Tuning a minibinder against an aldose 1-epimerase family protein

Our target is an aldose 1-epimerase family protein from Clostridia.

Here is its sequence: MEFTIENNFLCVRVQSRGAELCSVVKKETGEEMLWQADPAVWNRHAPILFPYCGRLKGGAFTHNGVSYEGGQHGFARDMEHALVEQSGDSVTLCLEANVLTMEKFPFAFKLFSTFRLEGVTVHHDIRVENDGGEVMPFAFGYHPAFLCPFDAAHKAGDYVLRFDTPQTPTVIETGEDDGLVTGATRVYFESETDIPLHDGMFDHDSTCFSRLTAGSLSIVEKETGRRVSVGIEGYPYVLMWSAKGPVRYVCIEPWHGLPDARTASGIWEEKPDTVRLAPGESWSTGLAMTFAR

And here is our starting minibinder: VPRRRGMHGDGDDDYDNPDIIYDLEDVTMDIALRPLSRLLRAAARNGGRFTPNQRIYYRLLLRQMPEVAERERRRRRRR

Folding the sequences together gives this model.
């Protein structure tokens, strides 16, 4: 099922499967800003990642001595989220723990997604509730894909990814064969703001930044200043990614968590970089995506 | 299953896997009985007790899977 919300600036579509943002159209120009999920390239737009980001070691974890299998990025992106409420410029969806989620993740939860429009900004607000009787460790991430180039008159080399302040990011290395954190790191650059885009830059998979202090990371068209900006304040990790070959879209992925390390024990309660909710507690995060010009 | 599985690079293997069920309406009796059997075995290893979350899962199975609930009622009567 698909929901449309709009204000004077944006027309936005959200699908109930995965609570996935699937379209952002700028009303002034008619421009679509999100990747449209071409199945020949990558068949998603902007999934959310829950209850973990990336891959698990051995494709599984254990909890209370029981093994639970799980594929890349968890299950929330593939399940139906129920409509809670809708207005002209907002919609709230909820995935509540059920037999299918408990088979994969033995915790009782509610996961709320609220999409709300504010000027030229789409907010995707998240709230997680622990409705169970045990401490619930989990990770959460966003995975929005923005069309880049912004139009057919431009090419990847016309763009930079720009931090709003100078950064010295540490890259967390992941294995090309297994998608797991290797334990190796490198400094990406020192006291710089701009990452030039070019075709093929993602041929060796994504880049996971840590130790950021920036408030935003933007896709910026150099000649015009046109941009899409993502708020990244408070996120321990931000990834950039696209499919191999020519750049058709760019993902900017703020994450509360990492894939398993190659050295992971597989015991869920020992997984680092998790949010840990006591019974009855809630946790919130948000993504602000600004479509200037 | 392919061995080359970068964090993003192989795309989305699990989305198109027909053996993975994401909708409750597609759950068969055979599929629903596996988690019930696992819960009952786990309780047997724990002095007949569920953990709080196992109890929630057991109740969800009975509420959401009527055929499982009927089979579980028959099993409890035989005890």
């Amino acid at each position: 099922m698909e929901f449309t919300i709009e204000n004077n600036f944006l027309c936005v579509r959200v699908q109930s499967r995965g609570a996935e943002l699937c379209s952002v159209v700028k009303k002034e120009t008619g421009e679509e800003m999100l990747w449209q999920a071409d199945p020949a390239v990558w068949n998603r737009h902007a999934p959310i990642l829950f209850p973990y980001c990336g891959r698990l070691k051995g494709g599984a974890f254990t909890h209370n001595g029981v093994s639970y299998e799980g594929g890349q990025h968890g299950f929330a992106r593939d399940m139906e989220h129920a409509l809670v409420e809708q207005s002209g410029d907002s919609v709230t969806l909820c995935l509540e723990a059920n037999v299918l989620t408990m088979e994969k993740f033995p915790f009782a939860f509610k996961l709320f997604s609220t999409f709300r429009l504010e000027g030229v900004t789409v907010h995707h607000d998240i709230r997680v509730e622990n409705d169970g009787g045990e401490v619930m460790p989990f990770a959460f991430g966003y995975h929005p894909a923005f069309l880049c180039p912004f139009d057919a008159a431009h090419k990847a080399g016309d763009y930079v990814l720009r931090f709003d302040t100078p950064q010295t990011p540490t890259v967390i290395e992941t294995g090309e064969d297994d998608g797991l954190v290797t334990g190796a790191t490198r400094v990406y650059f020192e006291s710089e703001t701009d990452i030039p885009l070019h075709d093929g830059m993602f041929d060796h998979d994504s880049t996971c930044f840590s130790r950021l202090t920036a408030g935003s990371l933007s896709i910026v068209e150099k000649e015009t200043g046109r941009r899409v900006s993502v708020g990244i304040e408070g996120y321990p990790y931000v990834l950039m990614w696209s499919a191999k070959g020519p750049v058709r879209y760019v993902c900017i992925e703020p994450w509360h968590g990492l894939p398993d390390a190659r050295t992971a024990s597989g015991i869920w309660e020992e997984k680092p970089d998790t949010v840990r909710l006591a019974p009855g507690e809630s946790w919130s995060t948000g993504l602000a995506m600004t479509f200037a010009r | 299953v392919p061995r080359r599985r970068g964090m993003h690079g192989d795309g989305d293997d699990d989305y198109d896997n027909p053996d993975i069920i994401y909708d409750l309406e597609d759950v068969t009796m055979d599929i629903a009985l596996r988690p019930l059997s696992r819960l009952l075995r786990a309780a047997a290893r724990n002095g007949g007790r569920f953990t709080p979350n196992q109890r929630i899962y057991y109740r969800l199975l009975l509420r959401q899977m009527p055929e499982v609930a009927e089979r579980e009622r028959r099993r409890r009567r035989r005890r």

Every structure and every effect on binding that follows is computed from models of the complex, and none is measured.

We begin with R76A, in the binder's second helix, where the arginine has no lasting contact with the target. The predicted outcome is a more stable complex, so this mutant becomes the baseline. Alanine finds no partner either, and hydrogen bonds from binder D14 and Q64 disappear, so the contacts don't explain the gain.

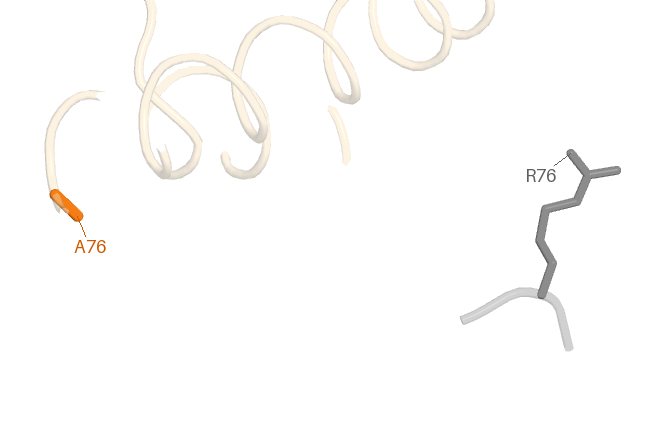
R76A, with the old binder overlaid on the new pose and no target residue near enough to draw; close-ups show old side chains gray, new ones orange and target residues blue. Here and below, any dashes link polar atoms that lie close in one sampled model; the text follows the consensus of the predictions, so the two can differ.

Next comes G9D+D10E+Y15R+Y22L, in the binder's long opening loop. G9 bonds through its backbone to target D205, D10 rests against K244, Y15 grazes N43, R44 and D78, and Y22 lies on D78 and M79. If these replacements go ahead, the baseline is expected to be outperformed, so we keep them. Binder R15 now hydrogen-bonds to the backbone of target N43 and lies along R44, despite their like charges. Binder E10 meets target W42, L22 retains D78, and D9 makes only glancing contacts. The new loop anchors may help, but we can't divide the credit.

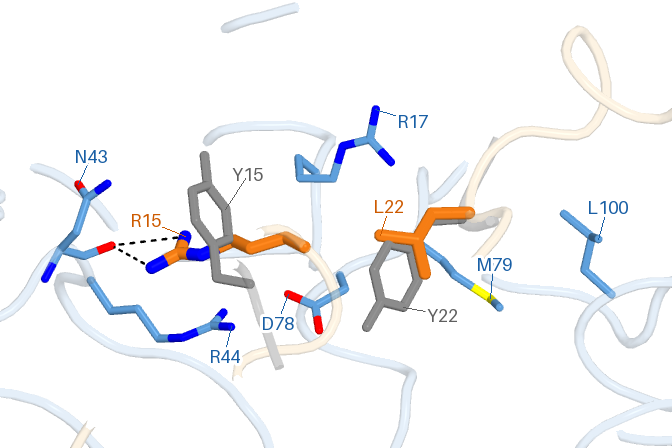
Y22L and Y15R, with target R17, N43, R44, D78, M79 and L100.

Now take R4D, at a loop arginine that forms a salt bridge with target E176. If I had to sum up the prediction briefly, it'd be much worse, and the baseline stays. The aspartate has no stable partner, and neighboring R5 loses its backbone bonds to target R55 and G179. A negative charge beside the target's acidic E176, D177 and D178 probably loosens this stretch.

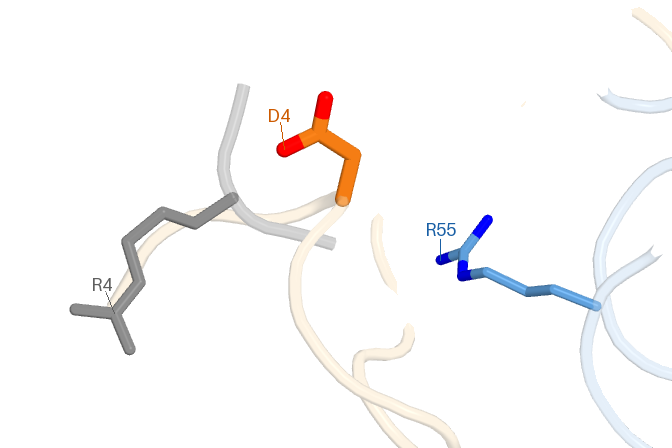
R4D near target R55, with the old binder overlaid on the new pose.

Consider R15E+I20E+P52E+I56L. In the loop, R15 contacts target N43 and R44, and I20 brushes K104; in the second helix, P52 sits on target G133 and I56 on A108. Assessed in the model, this mutant falls far below the baseline, and we drop it. Binder E20 gains a salt bridge to target K104, but E15 disengages, while E52 and L56 only skim the surface. The lost packing and hydrogen bonding plausibly outweigh the new charge pair.

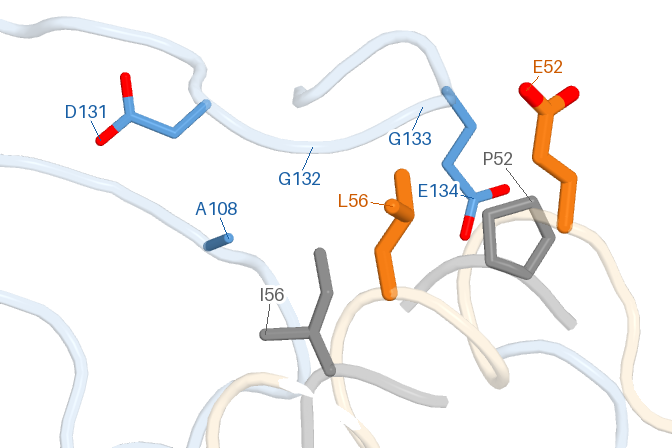
I56L and P52E, with target A108 and D131 through E134.

Our next mutant is M7I+A32L. In the loop, M7 nestles among target T174, L239, W255 and P259, while A32, in the first helix, has no regular partner. Our calculations indicate that the pair favors complex formation, and both join the baseline. I7 keeps the backbone bonds to target Q72 and D205 and the packing against W255 and P259, while L32 reaches target V99. Covering that hydrophobic valine is a plausible benefit, though neither replacement is tested alone.

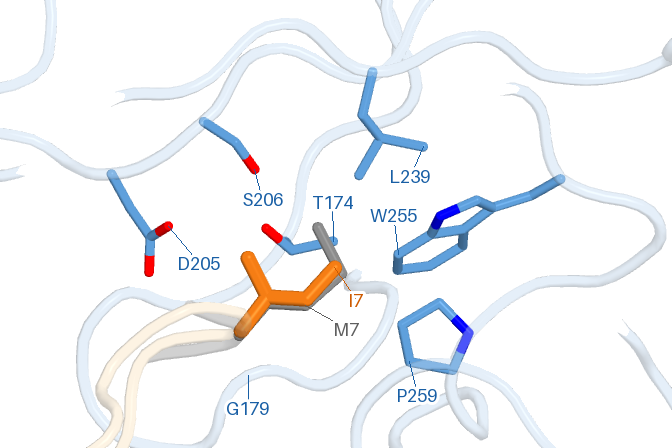
M7I among target T174, D205, L239, W255 and P259.

Then we have H8R+D9M+E10L+I21M, all in the loop. H8 fits against target H143 and W241 and hydrogen-bonds to D205, S206 and E253. The D9 backbone bonds to target R55, E10 touches W42, and I21 touches L100. The predicted outcome is a less stable complex, so the baseline stands. The binder shifts: R8 merely grazes target R55 and Q72, M9 and L10 lose contact, and M21 stays on L100. Arginine may be too long for the histidine's polar pocket, although its neighbors change too.

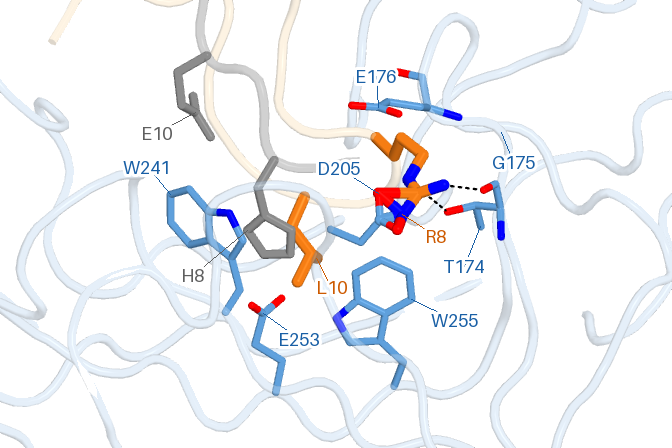
H8R and E10L, with target residues including D205, W241, E253 and W255, and the old binder overlaid on the new pose.

With D23I+L32A, we change a loop aspartate paired with target R17 and the helix leucine on target V99. If this goes ahead, the baseline is predicted to be by far the better binder, so we leave it alone. Neither new side chain holds a contact, and binder R15 loses its bond to target N43. Giving up a salt bridge and hydrophobic cover together probably accounts for the drop.

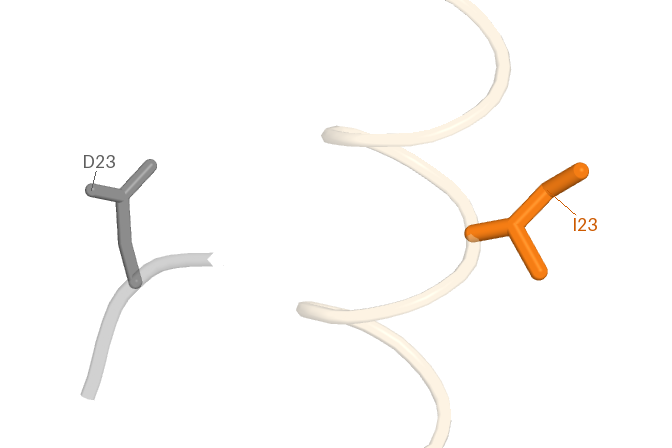
D23I, with the old binder overlaid on the new pose and no target residue within drawing range.

What about D12P+N53Y? Loop residue D12 forms a salt bridge with target R55. N53, in the second helix, hydrogen-bonds to target E134 and the backbones of P106 and G133. My short summary of the prediction is far worse, and neither replacement is kept. P12 loses the bridge, and Y53 leans on target P106 without those hydrogen bonds. A small amide likely suits this exposed backbone better than a bulky ring, and proline may also constrain the loop.

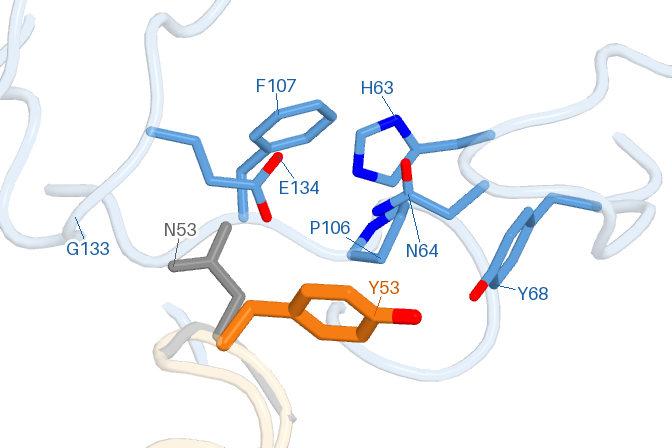
N53Y, with target Y68, P106, F107, G133 and E134.

We turn to R5E+Y57I. The backbone of loop residue R5 bonds to target R55, D177 and G179, and the residue rests on D178; helix residue Y57 covers target M102 and E103. On assessment, the mutant's predicted binding trails the baseline badly, so we discard it. E5 keeps the backbone bonds and even adds a salt bridge to target R55, but binder D12 loses its own. I57 retains only target M102, and binder P52 and I56 lose packing. Either a loosened helix or an acid beside the target's acidic loop could be responsible.

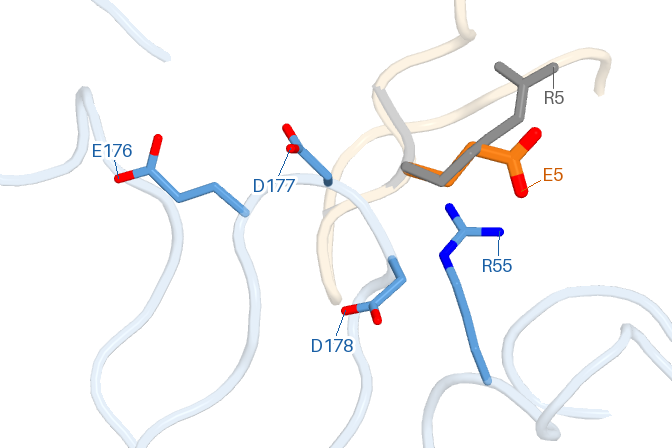
R5E, with target R55, E176, D177 and D178.

I21V shortens a loop side chain lying against target L100. Our calculations indicate that it is roughly neutral toward complex formation, and we retain isoleucine. Valine touches the same leucine, so the extra carbon seems dispensable.

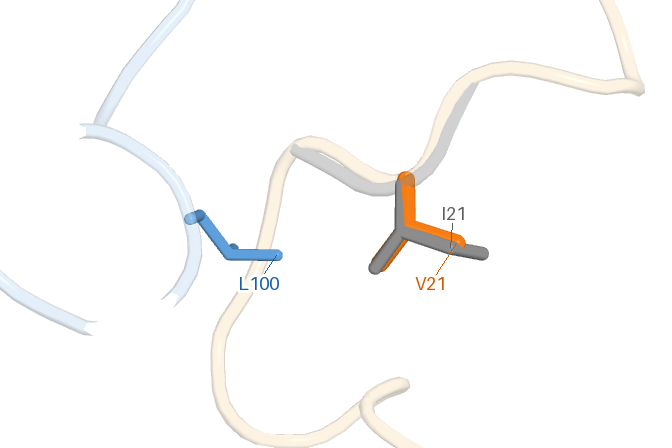
I21V beside target L100.

E10D shortens the loop glutamate resting on target W42. The predicted outcome is an essentially unchanged complex, and glutamate stays. D10 only brushes target V41 and Q72, while the backbone of binder D9 gains a bond to Q72. Perhaps these changes offset each other, or the tryptophan contact matters little.

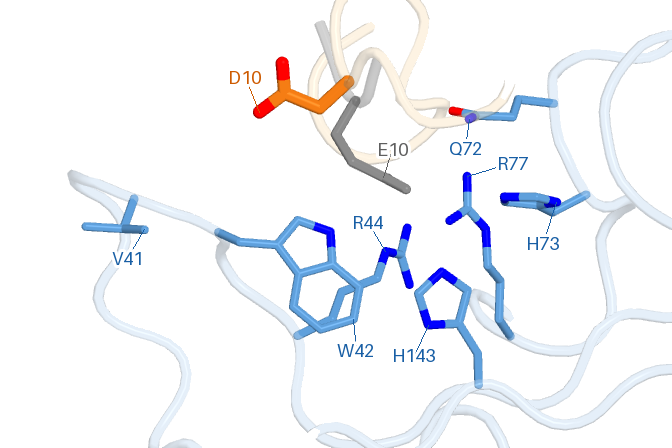
E10D, with target residues including V41, W42 and Q72.

Now P35S, at a first-helix proline with no persistent target contact. If it goes ahead, we expect the baseline to be surpassed as a binder, so serine is carried forward. S35 hydrogen-bonds to target E103, binder R38 gains a bond to the backbone of target S67, and binder Y57 settles onto target V99. The hydroxyl suits a carboxylate partner, and removing proline may also let the helix seat better.

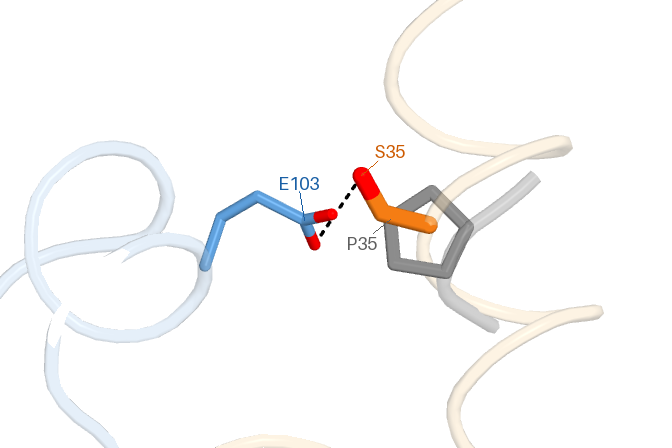
P35S beside target E103.

Next is R4N+R5D+I7V+L61Y. In the loop, R4 pairs with target E176, R5 lies against R55 and D178, and I7 against W255 and P259; helix residue L61 touches target V99. In a word, the prediction is worse, and by a wide margin, so the baseline holds. N4 loses the salt bridge, D5 the backbone bond to target D177, and V7 trades target W255 for T174 and G179. Y61 keeps target V99 and adds a bond to E103. I suspect the missing arginines, given R4D, but this mutant can't isolate them.

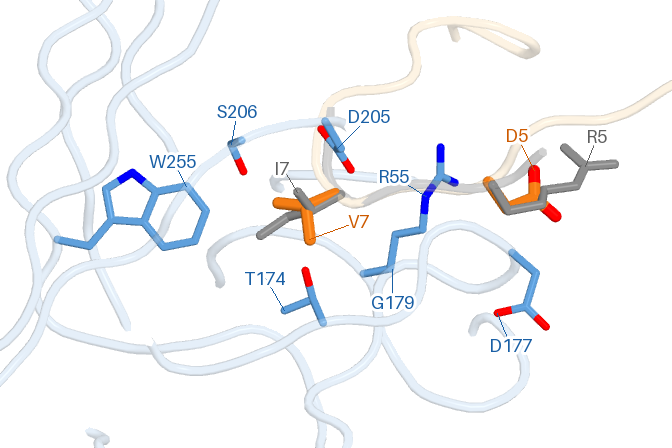
I7V and R5D, with target R55, T174, D177, G179, D205 and W255.

In R15E+L24I, both sites are in the loop: R15 contacts target N43 and R44, and L24 lies on N98 and L100. Assessed computationally, the mutant underperforms the baseline and is set aside. I24 keeps the same partners, but E15 has no stable contact, and binder R4 loses its bridge to target E176. You might expect glutamate to pair with target R44, yet it doesn't in either mutant carrying it, making R15E the likelier cause.

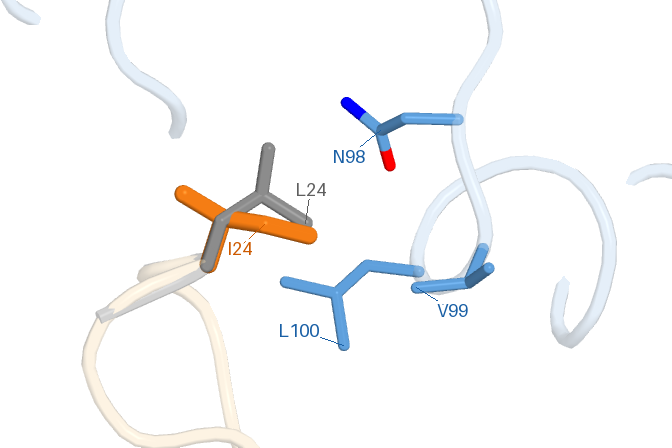
L24I, with target N98, V99 and L100.

The best design therefore carries M7I+G9D+D10E+Y15R+Y22L+A32L+P35S+R76A. It is predicted to bind far better than the start, with a confidently modelled interface.

Here is its sequence: VPRRRGIHDEGDDDRDNPDIILDLEDVTMDILLRSLSRLLRAAARNGGRFTPNQRIYYRLLLRQMPEVAERERRRARRR

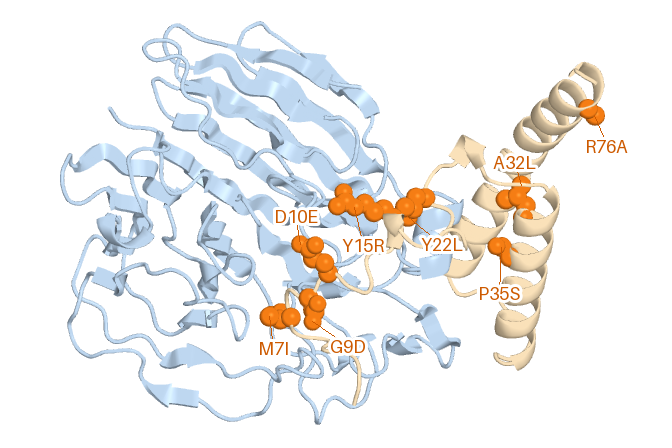
The final complex, with the target pale blue, the binder pale orange and side chains that differ from the start as orange spheres.

So what does this target want? In the binder's loop, the predictions favor arginine at 4 facing target E176, backbone hydrogen bonds from positions 5 through 9, a hydrophobic isoleucine at 7 against W255 and P259, and histidine at 8 in the pocket around H143 and E253. They also favor arginine at 15 beside target N43 and aspartate at 23 opposite R17.

The target's hydrophobic patch at V99, L100 and M102 is best covered in these models by nonpolar or aromatic side chains at binder positions 21, 24, 27, 32, 57 and 61. At its edge, small hydrogen-bond donors are favored: serine at 35 for target E103 and asparagine at 53 for the backbone of P106 and G133. Binder positions 10 and 21 tolerate slightly shorter relatives.

The predictions argue most directly against an acid at binder position 4. Less certainly, because these replacements come in groups, they discourage acids at 5 and 15, bulkier residues at 8 and 53, and stripping the contacts at 23, 32 or 57.